Fitting a nanobody to an aromatic, acidic site

A surface that mixes aromatic rings with carboxylates poses an awkward problem for a binder: the rings favor being covered, while the charges are costly to take out of water. The DUF4240 domain-containing protein from an unclassified Streptomyces presented such a site to a nanobody. All structures and binding outcomes here were predicted computationally, and none was measured in an experiment.

Target sequence: MDTDTFWHLVDTARATDAPLHEALSDLLAAGGTEKILAFHDRFDRLDTAIGRWDIWAAAYLIGGGCSDDRFMDFKAGLIALGQAWYKRAAHCPDSLAEHPDIRHALATGIEEAVFYEEMGYVAPALYGRITGDEDGFYPALDHYRAQHGETDGPSHDMGEDFDFDDAQEMHRRLPHLAALYLKGMQQ

Starting nanobody: EVQLVESGGRLVRTGGSLRLSCAASGRTSDTSSMGWFRQAPGKEREVVAAIYPRLRSTWHADFVKGRFTISRDNAKNTVYLQMNSLKPEDTAVYYCAANDGMRLKADEYTYWGQGTQVTVSS

In silico complex, binder last:
């Protein structure tokens, strides 16, 4: 699935009153299993492109810590924000300090912004409902990739490693997010 | 609970290539990353490359970027280090390690192999 088609599906789903993952599931169901696989192939490429230390550091600040499993949910959440914010965060994750969802989450204290587990499971869950075999999803995805050419590019560069528990380093790397999330912990 | 066995270290000439292997067994699902470290004589152990399989992400130290590539065979629980354009400075014992944490510091890695010697001659 090309990038423009992917983001058109996301933008269409975002324009509905339903939860994004449900709206995406409904849109994809109309296209059958090949559309589901094509969608997830693009989703995985976008996910891999933001697998960086600075993105994980943003997740660590926003989430008050972040395991690798939680980081998968954060990256899925970045994709769910739509193309404009995905590109902005991918370029400069500190820019998330300006996102309305971040401001809302800080004001209410109820929900973590960005993290979106269900977004990562749209394709495999829908595939399982349509075919009766969710375990068949990843083998089918591998087959899809073999038919459409898998990217064998260089290893994705996670960037420079730094200590997420070092407040000075976090303020240096992510000054606006750190100002929001480390305010009571500046030592 | 996780056992790591390195292989493939040998003597090679400057500019040569070598592939190291690390076979993992035991409860490998308890680890979030696997990596390669090296220790030259009289130096501290340093991280060379790491892989986070769940994240489909890899990391390489600046001193090996463009020359070394970490990869994983998911079916075999085996991690590789492809080493190209080898230099005498790459002479070291290479260790495979596994970690359930996030940081790339040796003191945070829980499981270690016995090491494999790589010697690069002029």
């Amino acid at each position: 699935m090309d990038t423009d088609t992917f983001w058109h599906l996301v933008d269409t789903a975002r324009a509905t009153d339903a939860p994004l993952h449900e709206a995406l599931s409904d849109l994809l169901a109309a296209g059958g299993t090949e559309k589901i696989l094509a969608f997830h192939d693009r989703f995985d490429r976008l996910d891999t492109a933001i697998g960086r230390w600075d993105i994980w550091a943003a997740a660590y600040l926003i989430g008050g810590g972040c395991s690798d499993d939680r980081f998968m949910d954060f990256k899925a959440g970045l994709i769910a924000l739509g193309q404009a914010w995905y590109k902005r965060a991918a370029h400069c994750p500190d820019s998330l300090a300006e996102h309305p969802d971040i401001r809302h989450a800080l004001a209410t204290g109820i929900e973590e912004a960005v993290f979106y587990e269900e977004m990562g499971y749209v394709a495999p869950a829908l595939y399982g409902r349509i075919t009766g075999d969710e375990d068949g999803f990843y083998p089918a995805l591998d087959h899809y990739r073999a038919q459409h050419g898998e990217t064998d590019g260089p290893s994705h560069d996670m960037g420079e490693d730094f200590d997420f528990d070092d407040a000075q380093e976090m303020h240096r790397r992510l000054p606006h997010l750190a100002a929001l999330y480390l305010k009571g912990m500046q030592q | 609970e996780v056992q790591l066995v390195e292989s493939g270290g040998r003597l090679v000439r400057t500019g040569g290539s070598l592939r190291l292997s690390c076979a993992a067994s035991g409860r490998t699902s308890d680890t979030s990353s696997m990596g390669w470290f090296r220790q030259a004589p009289g130096k501290e152990r340093e991280v060379v490359a790491a892989i986070y399989p769940r994240l489909r992400s890899t990391w390489h130290a600046d001193f090996v970027k463009g020359r070394f590539t970490i990869s994983r065979d998911n079916a075999k629980n085996t991690v590789y280090l492809q080493m190209n354009s080898l230099k005498p400075e790459d002479t070291a014992v290479y260790y495979c390690a596994a970690n359930d944490g996030m940081r790339l510091k040796a003191d945070e890695y829980t499981y270690w192999g016995q090491g494999t010697q790589v010697t690069v001659s002029s």

Residues are numbered sequentially along each chain, not by an antibody scheme. Each mutant was made from, and compared with, the best design so far, called the baseline.

The first mutant changed binder Tyr52 to Phe and Arg56 to Pro in CDR2, and was predicted to destabilize the complex. Tyr52 had rested against target Trp53, Trp56 and Met158, while Arg56 paired with target Asp44 and Asp47. No reliable pose emerged. Proline cannot form those salt bridges and restricts the backbone, though neither mutation was tested alone.

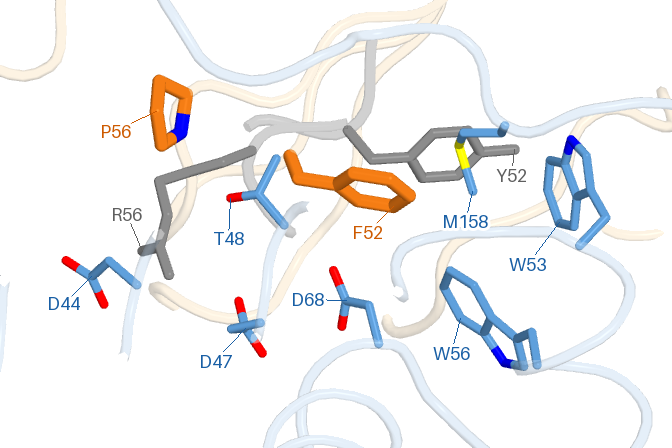
Tyr52 to Phe and Arg56 to Pro, with old side chains gray, new ones orange, and target residues including Asp44, Asp47 and Trp53 blue. In every panel, a dashed line is a polar contact in that particular model; the text follows the consensus of the predictions, so the two can differ.

Changing binder Arg54 to His reduced predicted binding. The arginine had formed salt bridges with target Asp68 and Asp69 and touched Met72. The mutant could not be placed confidently, perhaps because the shorter, mostly neutral histidine gave up that attraction with nothing to compensate.

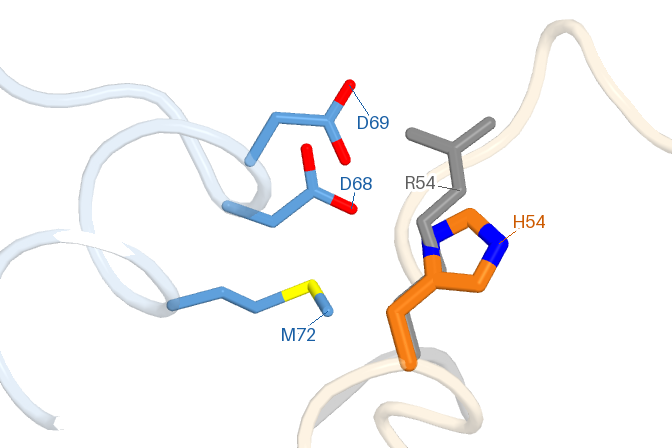
Arg54 to His beside target Asp68, Asp69 and Met72.

Together, binder Ser32 to Asp, Tyr52 to Ala and Leu104 to Phe were expected to hurt. The pose was uncertain, but the old contacts suggested several liabilities: a negative charge beside target Asp68, a ring removed from the target tryptophans, and extra bulk against target Trp53 and Asp161.

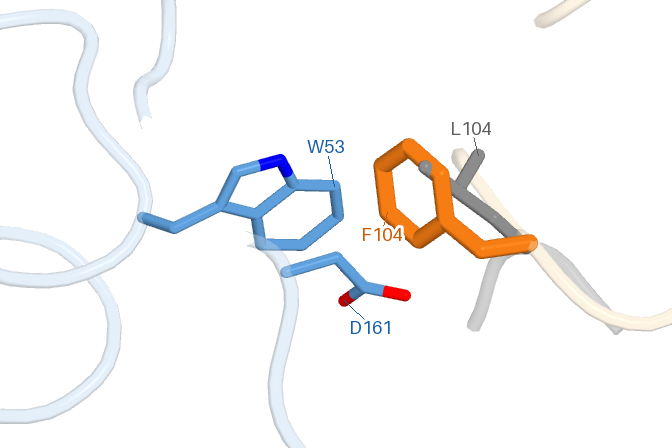
Leu104 to Phe, laid onto the earlier pose, near target Trp53 and Asp161.

A mutant combining binder Ser32 to Asn, Arg56 to Gly and Leu104 to Phe was predicted to be damaging. It had no dependable pose either. Glycine removed the side chain that had paired with target Asp44 and Asp47, although the other mutations may have contributed.

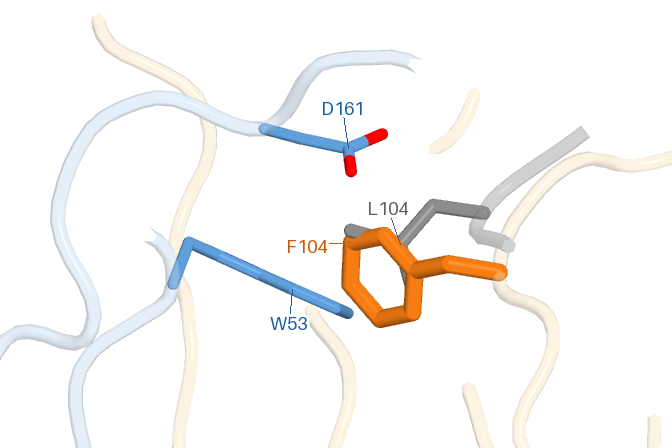
Leu104 to Phe from this mutant, overlaid on the earlier pose by target Trp53 and Asp161.

Binder Thr58 to Val was predicted to be harmful. Threonine had hydrogen-bonded to target Ser155 and, backbone to backbone, to Met158. Valine has a similar shape but no hydroxyl, a plausible cause that the uncertain pose could not confirm.

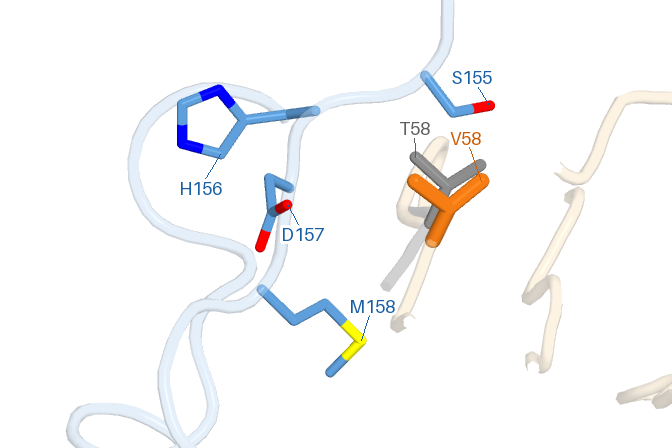
Thr58 to Val beside target Ser155 through Met158.

With binder Ser57 to Arg, predicted binding was reduced. Serine had sat against target Met158, and a long, charged replacement may have suited that nonpolar neighbor poorly. No clear placement emerged, and the starting design remained the baseline.

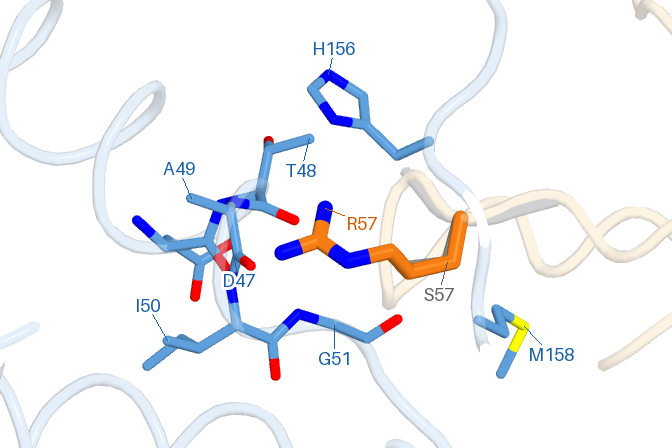
Ser57 to Arg, laid onto the earlier pose, near target Gly51, His156 and Met158.

Pairing binder Arg54 to His with Ser57 to Leu was predicted to stabilize the complex, and both entered the baseline. Leu57 kept the contact with target Met158 and also reached Gly51 and His156. His54 only grazed target Asp69 and Met72, while binder Leu55 gained contact with that methionine. Binder Thr58 and Trp59 lost hydrogen bonds to the target backbone. Since His54 alone had been unfavorable, the leucine appeared to make the difference, probably through broader nonpolar packing.

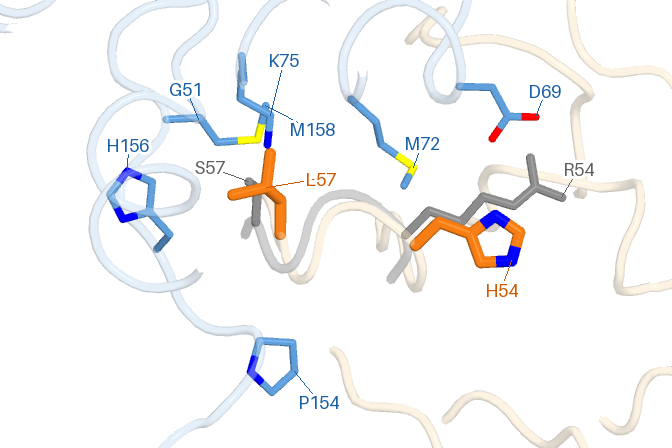
Ser57 to Leu and Arg54 to His with target Gly51, Asp69, Met72, His156 and Met158.

In CDR3, binder Met102 to Ile was predicted to be advantageous and was kept. Isoleucine still touched target Trp56 and Phe164, and traded Tyr60 for Ser67. Binder Arg103 settled against target Asp163 but lost a salt bridge to Asp165. Binder Ser32 also lost a hydrogen bond to target Asp68, and binder Trp59 its contact with target Trp53. These exchanges did not clearly explain the gain.

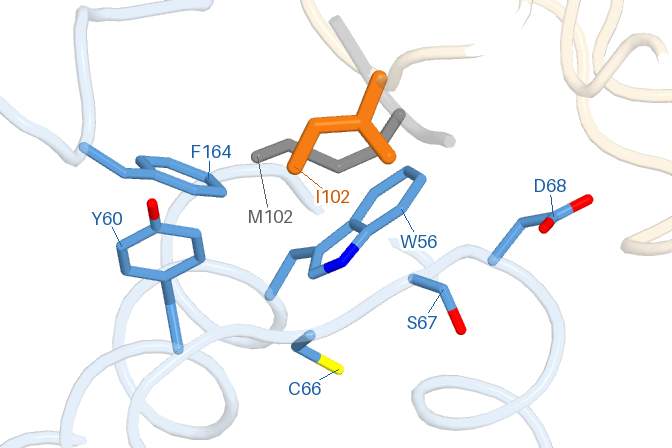
Met102 to Ile among target Trp56, Tyr60, Ser67 and Phe164.

Binder Ser33 to Val with Ile102 to Tyr improved predicted binding, and both were carried forward. Tyr102 lay against target Trp53, Trp56 and Phe164 and hydrogen-bonded to the Phe164 backbone. A ring plausibly suited this aromatic cluster. Binder position 33, in CDR1, had no consistent target contact before or after, but an indirect effect remained possible.

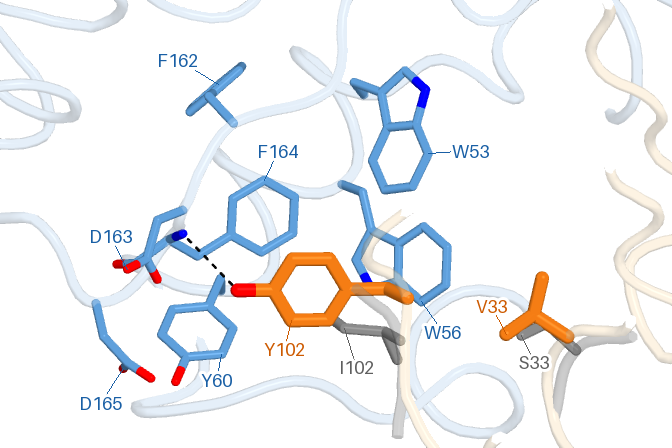
Ile102 to Tyr and Ser33 to Val with target Trp53, Trp56, Tyr60 and Phe164.

Changing binder Tyr52 to Phe and Asn99 to Gln was predicted to be highly damaging. Phe52 kept the same target partners, Trp53, Trp56 and Met158, and neither residue at binder position 99 steadily touched the target. Elsewhere, binder Ser32 lost its packing and His54 its hydrogen bond with target Asp68. The histidine engaged target Asp69 instead, and binder Lys105 paired with target Asp163. Contacts at the mutated positions did not explain so large a loss.

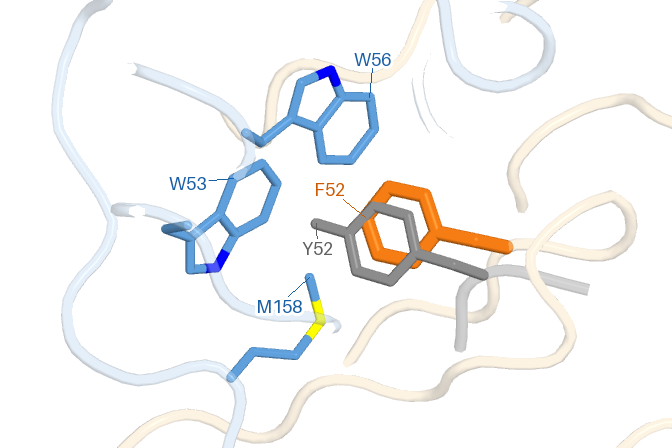
Tyr52 to Phe against target Trp53, Trp56 and Met158.

The combination of binder Thr58 to Asn and Tyr102 to Leu was expected to hurt. Position 58 stayed at the fringe of the interface. Leu102 retained target Trp56 and Phe164 but lost Trp53 and the backbone hydrogen bond, making it the likelier, though unproven, cause.

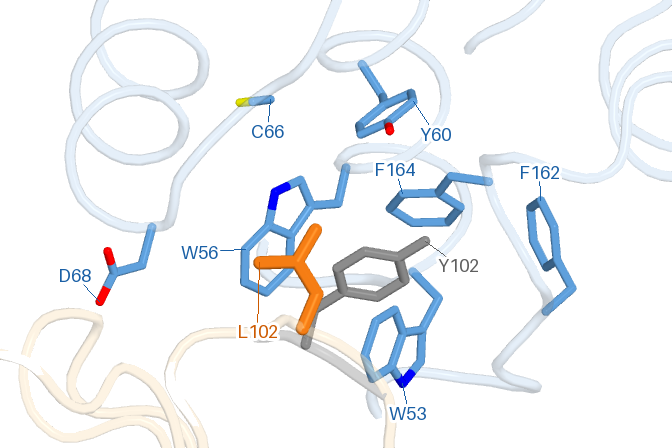
Tyr102 to Leu near target Trp53, Trp56 and Phe164.

Predicted binding was sharply reduced by binder Ser32 to Arg with Tyr102 to Asn. Arg32 formed salt bridges with target Asp68 and Asp69, and binder Lys105 with target Asp163. However, the small, polar Asn102 made no lasting contact, and binder Tyr52 and Leu55 came away from target Trp53 and Phe71, respectively. Added charge pairing apparently could not replace the aromatic packing.

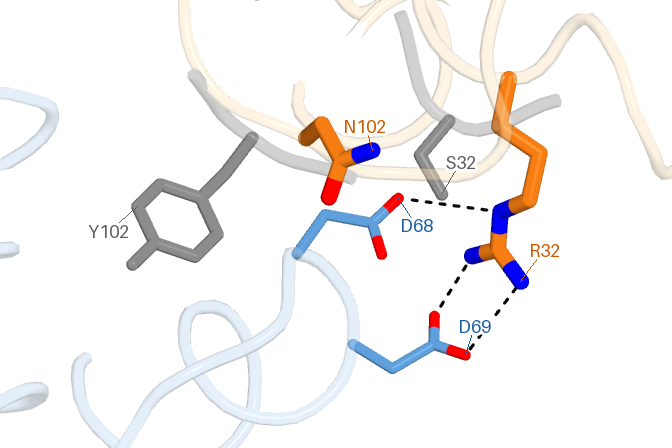
Tyr102 to Asn and Ser32 to Arg, with the old binder laid onto the new pose, alongside target Asp68 and Asp69.

On its own, binder Tyr102 to Arg was predicted to destabilize the complex. Arginine still reached target Trp53, Trp56 and Phe164, though without the backbone hydrogen bond. A flexible, charged chain probably paid more than a ring to occupy the same nonpolar surroundings.

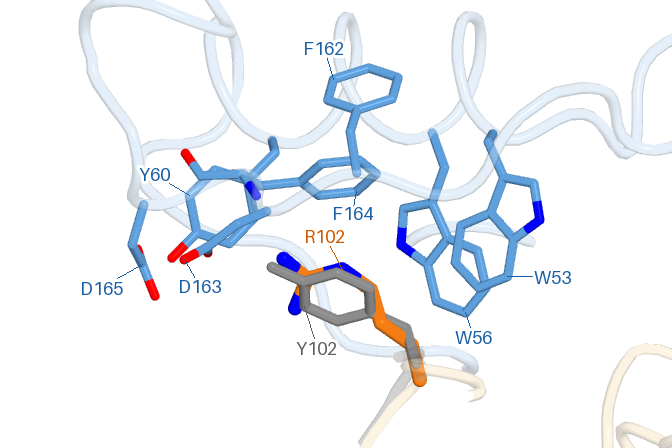
Tyr102 to Arg among target Trp53, Trp56 and Phe164.

Binder Ser32 to Asn with Leu104 to Tyr was predicted to be very harmful. Ser32 had hydrogen-bonded to target Asp68, while Leu104 had touched target Trp53 and Asp161 and bonded to the latter through its backbone. Larger residues may have crowded either spot, but there was no trustworthy pose to check.

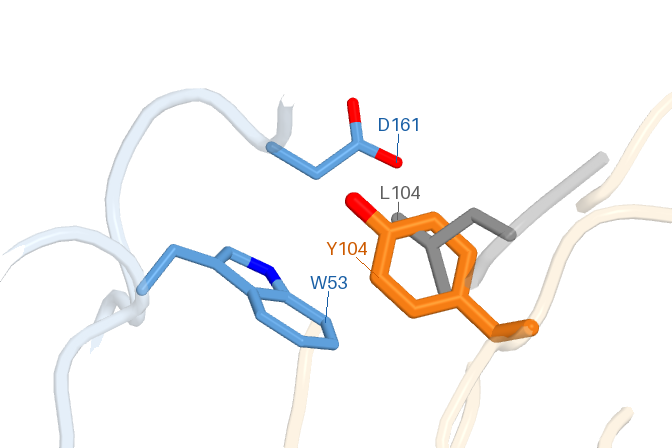
Leu104 to Tyr beside target Trp53 and Asp161.

Changing binder Ser32 to Ala, Tyr52 to Phe and Tyr102 to Phe was expected to help, and this mutant became the baseline. Each mutation removed a hydroxyl. Ala32 still touched target Asp68 without the hydrogen bond, and Phe52 kept the tyrosine's partners. Phe102 gave up its bond to the target backbone but added target Tyr60 to Trp53, Trp56 and Phe164. Fuller aromatic packing may have outweighed the lost bonds.

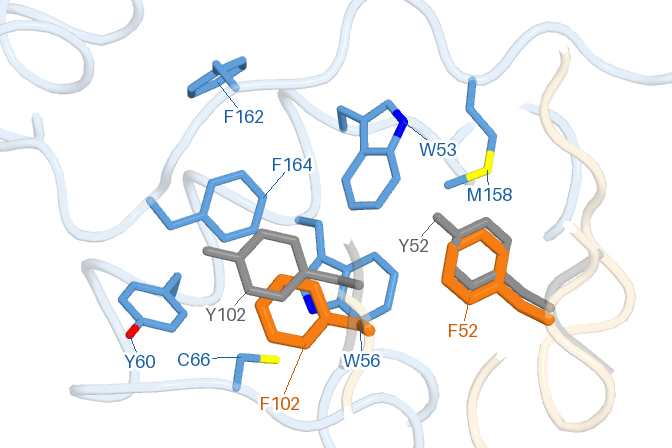
Tyr102 to Phe and Tyr52 to Phe with target Trp53, Trp56, Tyr60, Met158 and Phe164.

Returning binder His54 to Arg and Leu57 to Ser was predicted to destabilize the complex greatly. In the baseline, His54 hydrogen-bonded to target Asp68 and Leu57 covered target Gly51 and Met158. Without them the nanobody could not be placed reliably, suggesting that the later gains still depended on this pair.

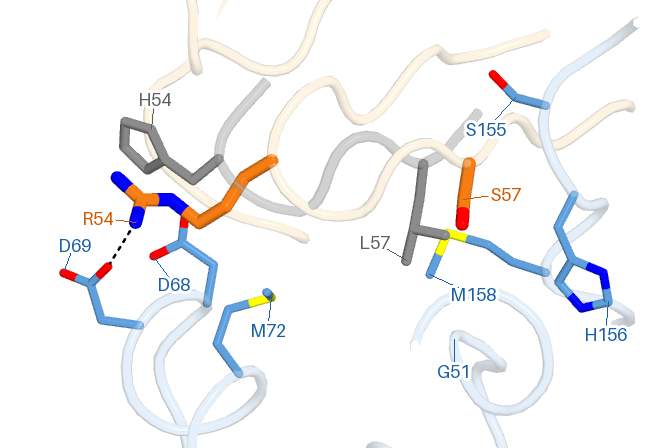
Leu57 to Ser and His54 to Arg near target Gly51, Asp68, Asp69 and Met158.

Binder Phe102 to Tyr strongly reduced predicted binding. The tyrosine touched target Trp56, Tyr60 and Phe164, but lost Trp53 and did not recover its earlier hydrogen bond. This isolated the hydroxyl as a liability in this background, probably because it shifted the ring or was buried without a partner.

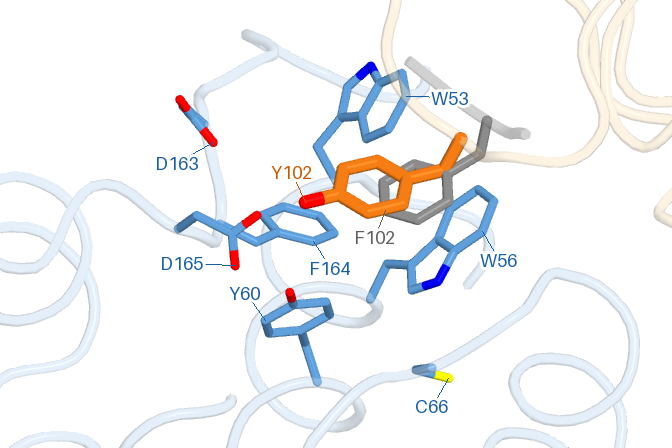
Phe102 to Tyr among target Trp53, Trp56, Tyr60 and Phe164.

The best design overall carried Ser32 to Ala, Ser33 to Val, Tyr52 to Phe, Arg54 to His, Ser57 to Leu and Met102 to Phe. Its predicted binding was greatly improved over the start, and its interface was modelled with confidence.

Final nanobody: EVQLVESGGRLVRTGGSLRLSCAASGRTSDTAVMGWFRQAPGKEREVVAAIFPHLRLTWHADFVKGRFTISRDNAKNTVYLQMNSLKPEDTAVYYCAANDGFRLKADEYTYWGQGTQVTVSS

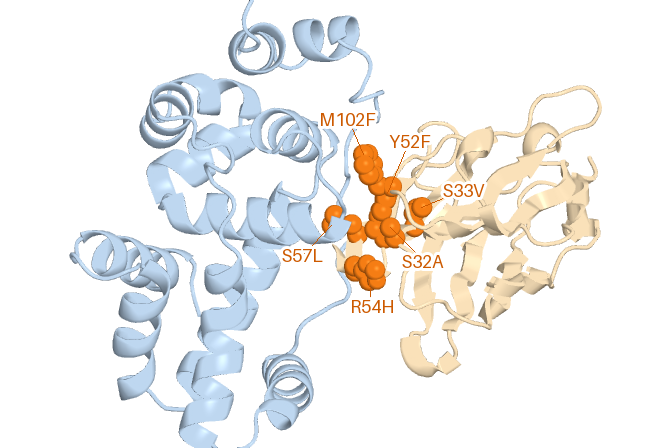
The final complex, with the target pale blue, the binder pale orange and side chains that differ from the start as orange spheres.

The predictions favored a nonpolar center, with binder Phe102 against target Trp53, Trp56, Tyr60 and Phe164, and binder Leu57 against target Gly51 and Met158. Binder Phe52, Leu55, Trp59 and Leu104 completed that surface, although their individual contributions were not isolated. Beside target Asp68, the favored design had a small residue at binder position 32 and a histidine at 54, which succeeded only alongside Leu57. Around this center, binder Arg56, Lys65, Arg103 and Lys105 paired with target Asp44, Asp157, Asp165 and Asp163, respectively.

The predictions argued against arginine at binder positions 57 or 102, a hydroxyl on the final Phe102 ring, and valine at 58. Mutants that removed Arg56 or enlarged positions 32 or 104 also fared poorly, though always in combination with other changes. Overall, they favored covering the target's rings and Met158 with well-fitted hydrophobic side chains, while keeping positive charges for the surrounding aspartates.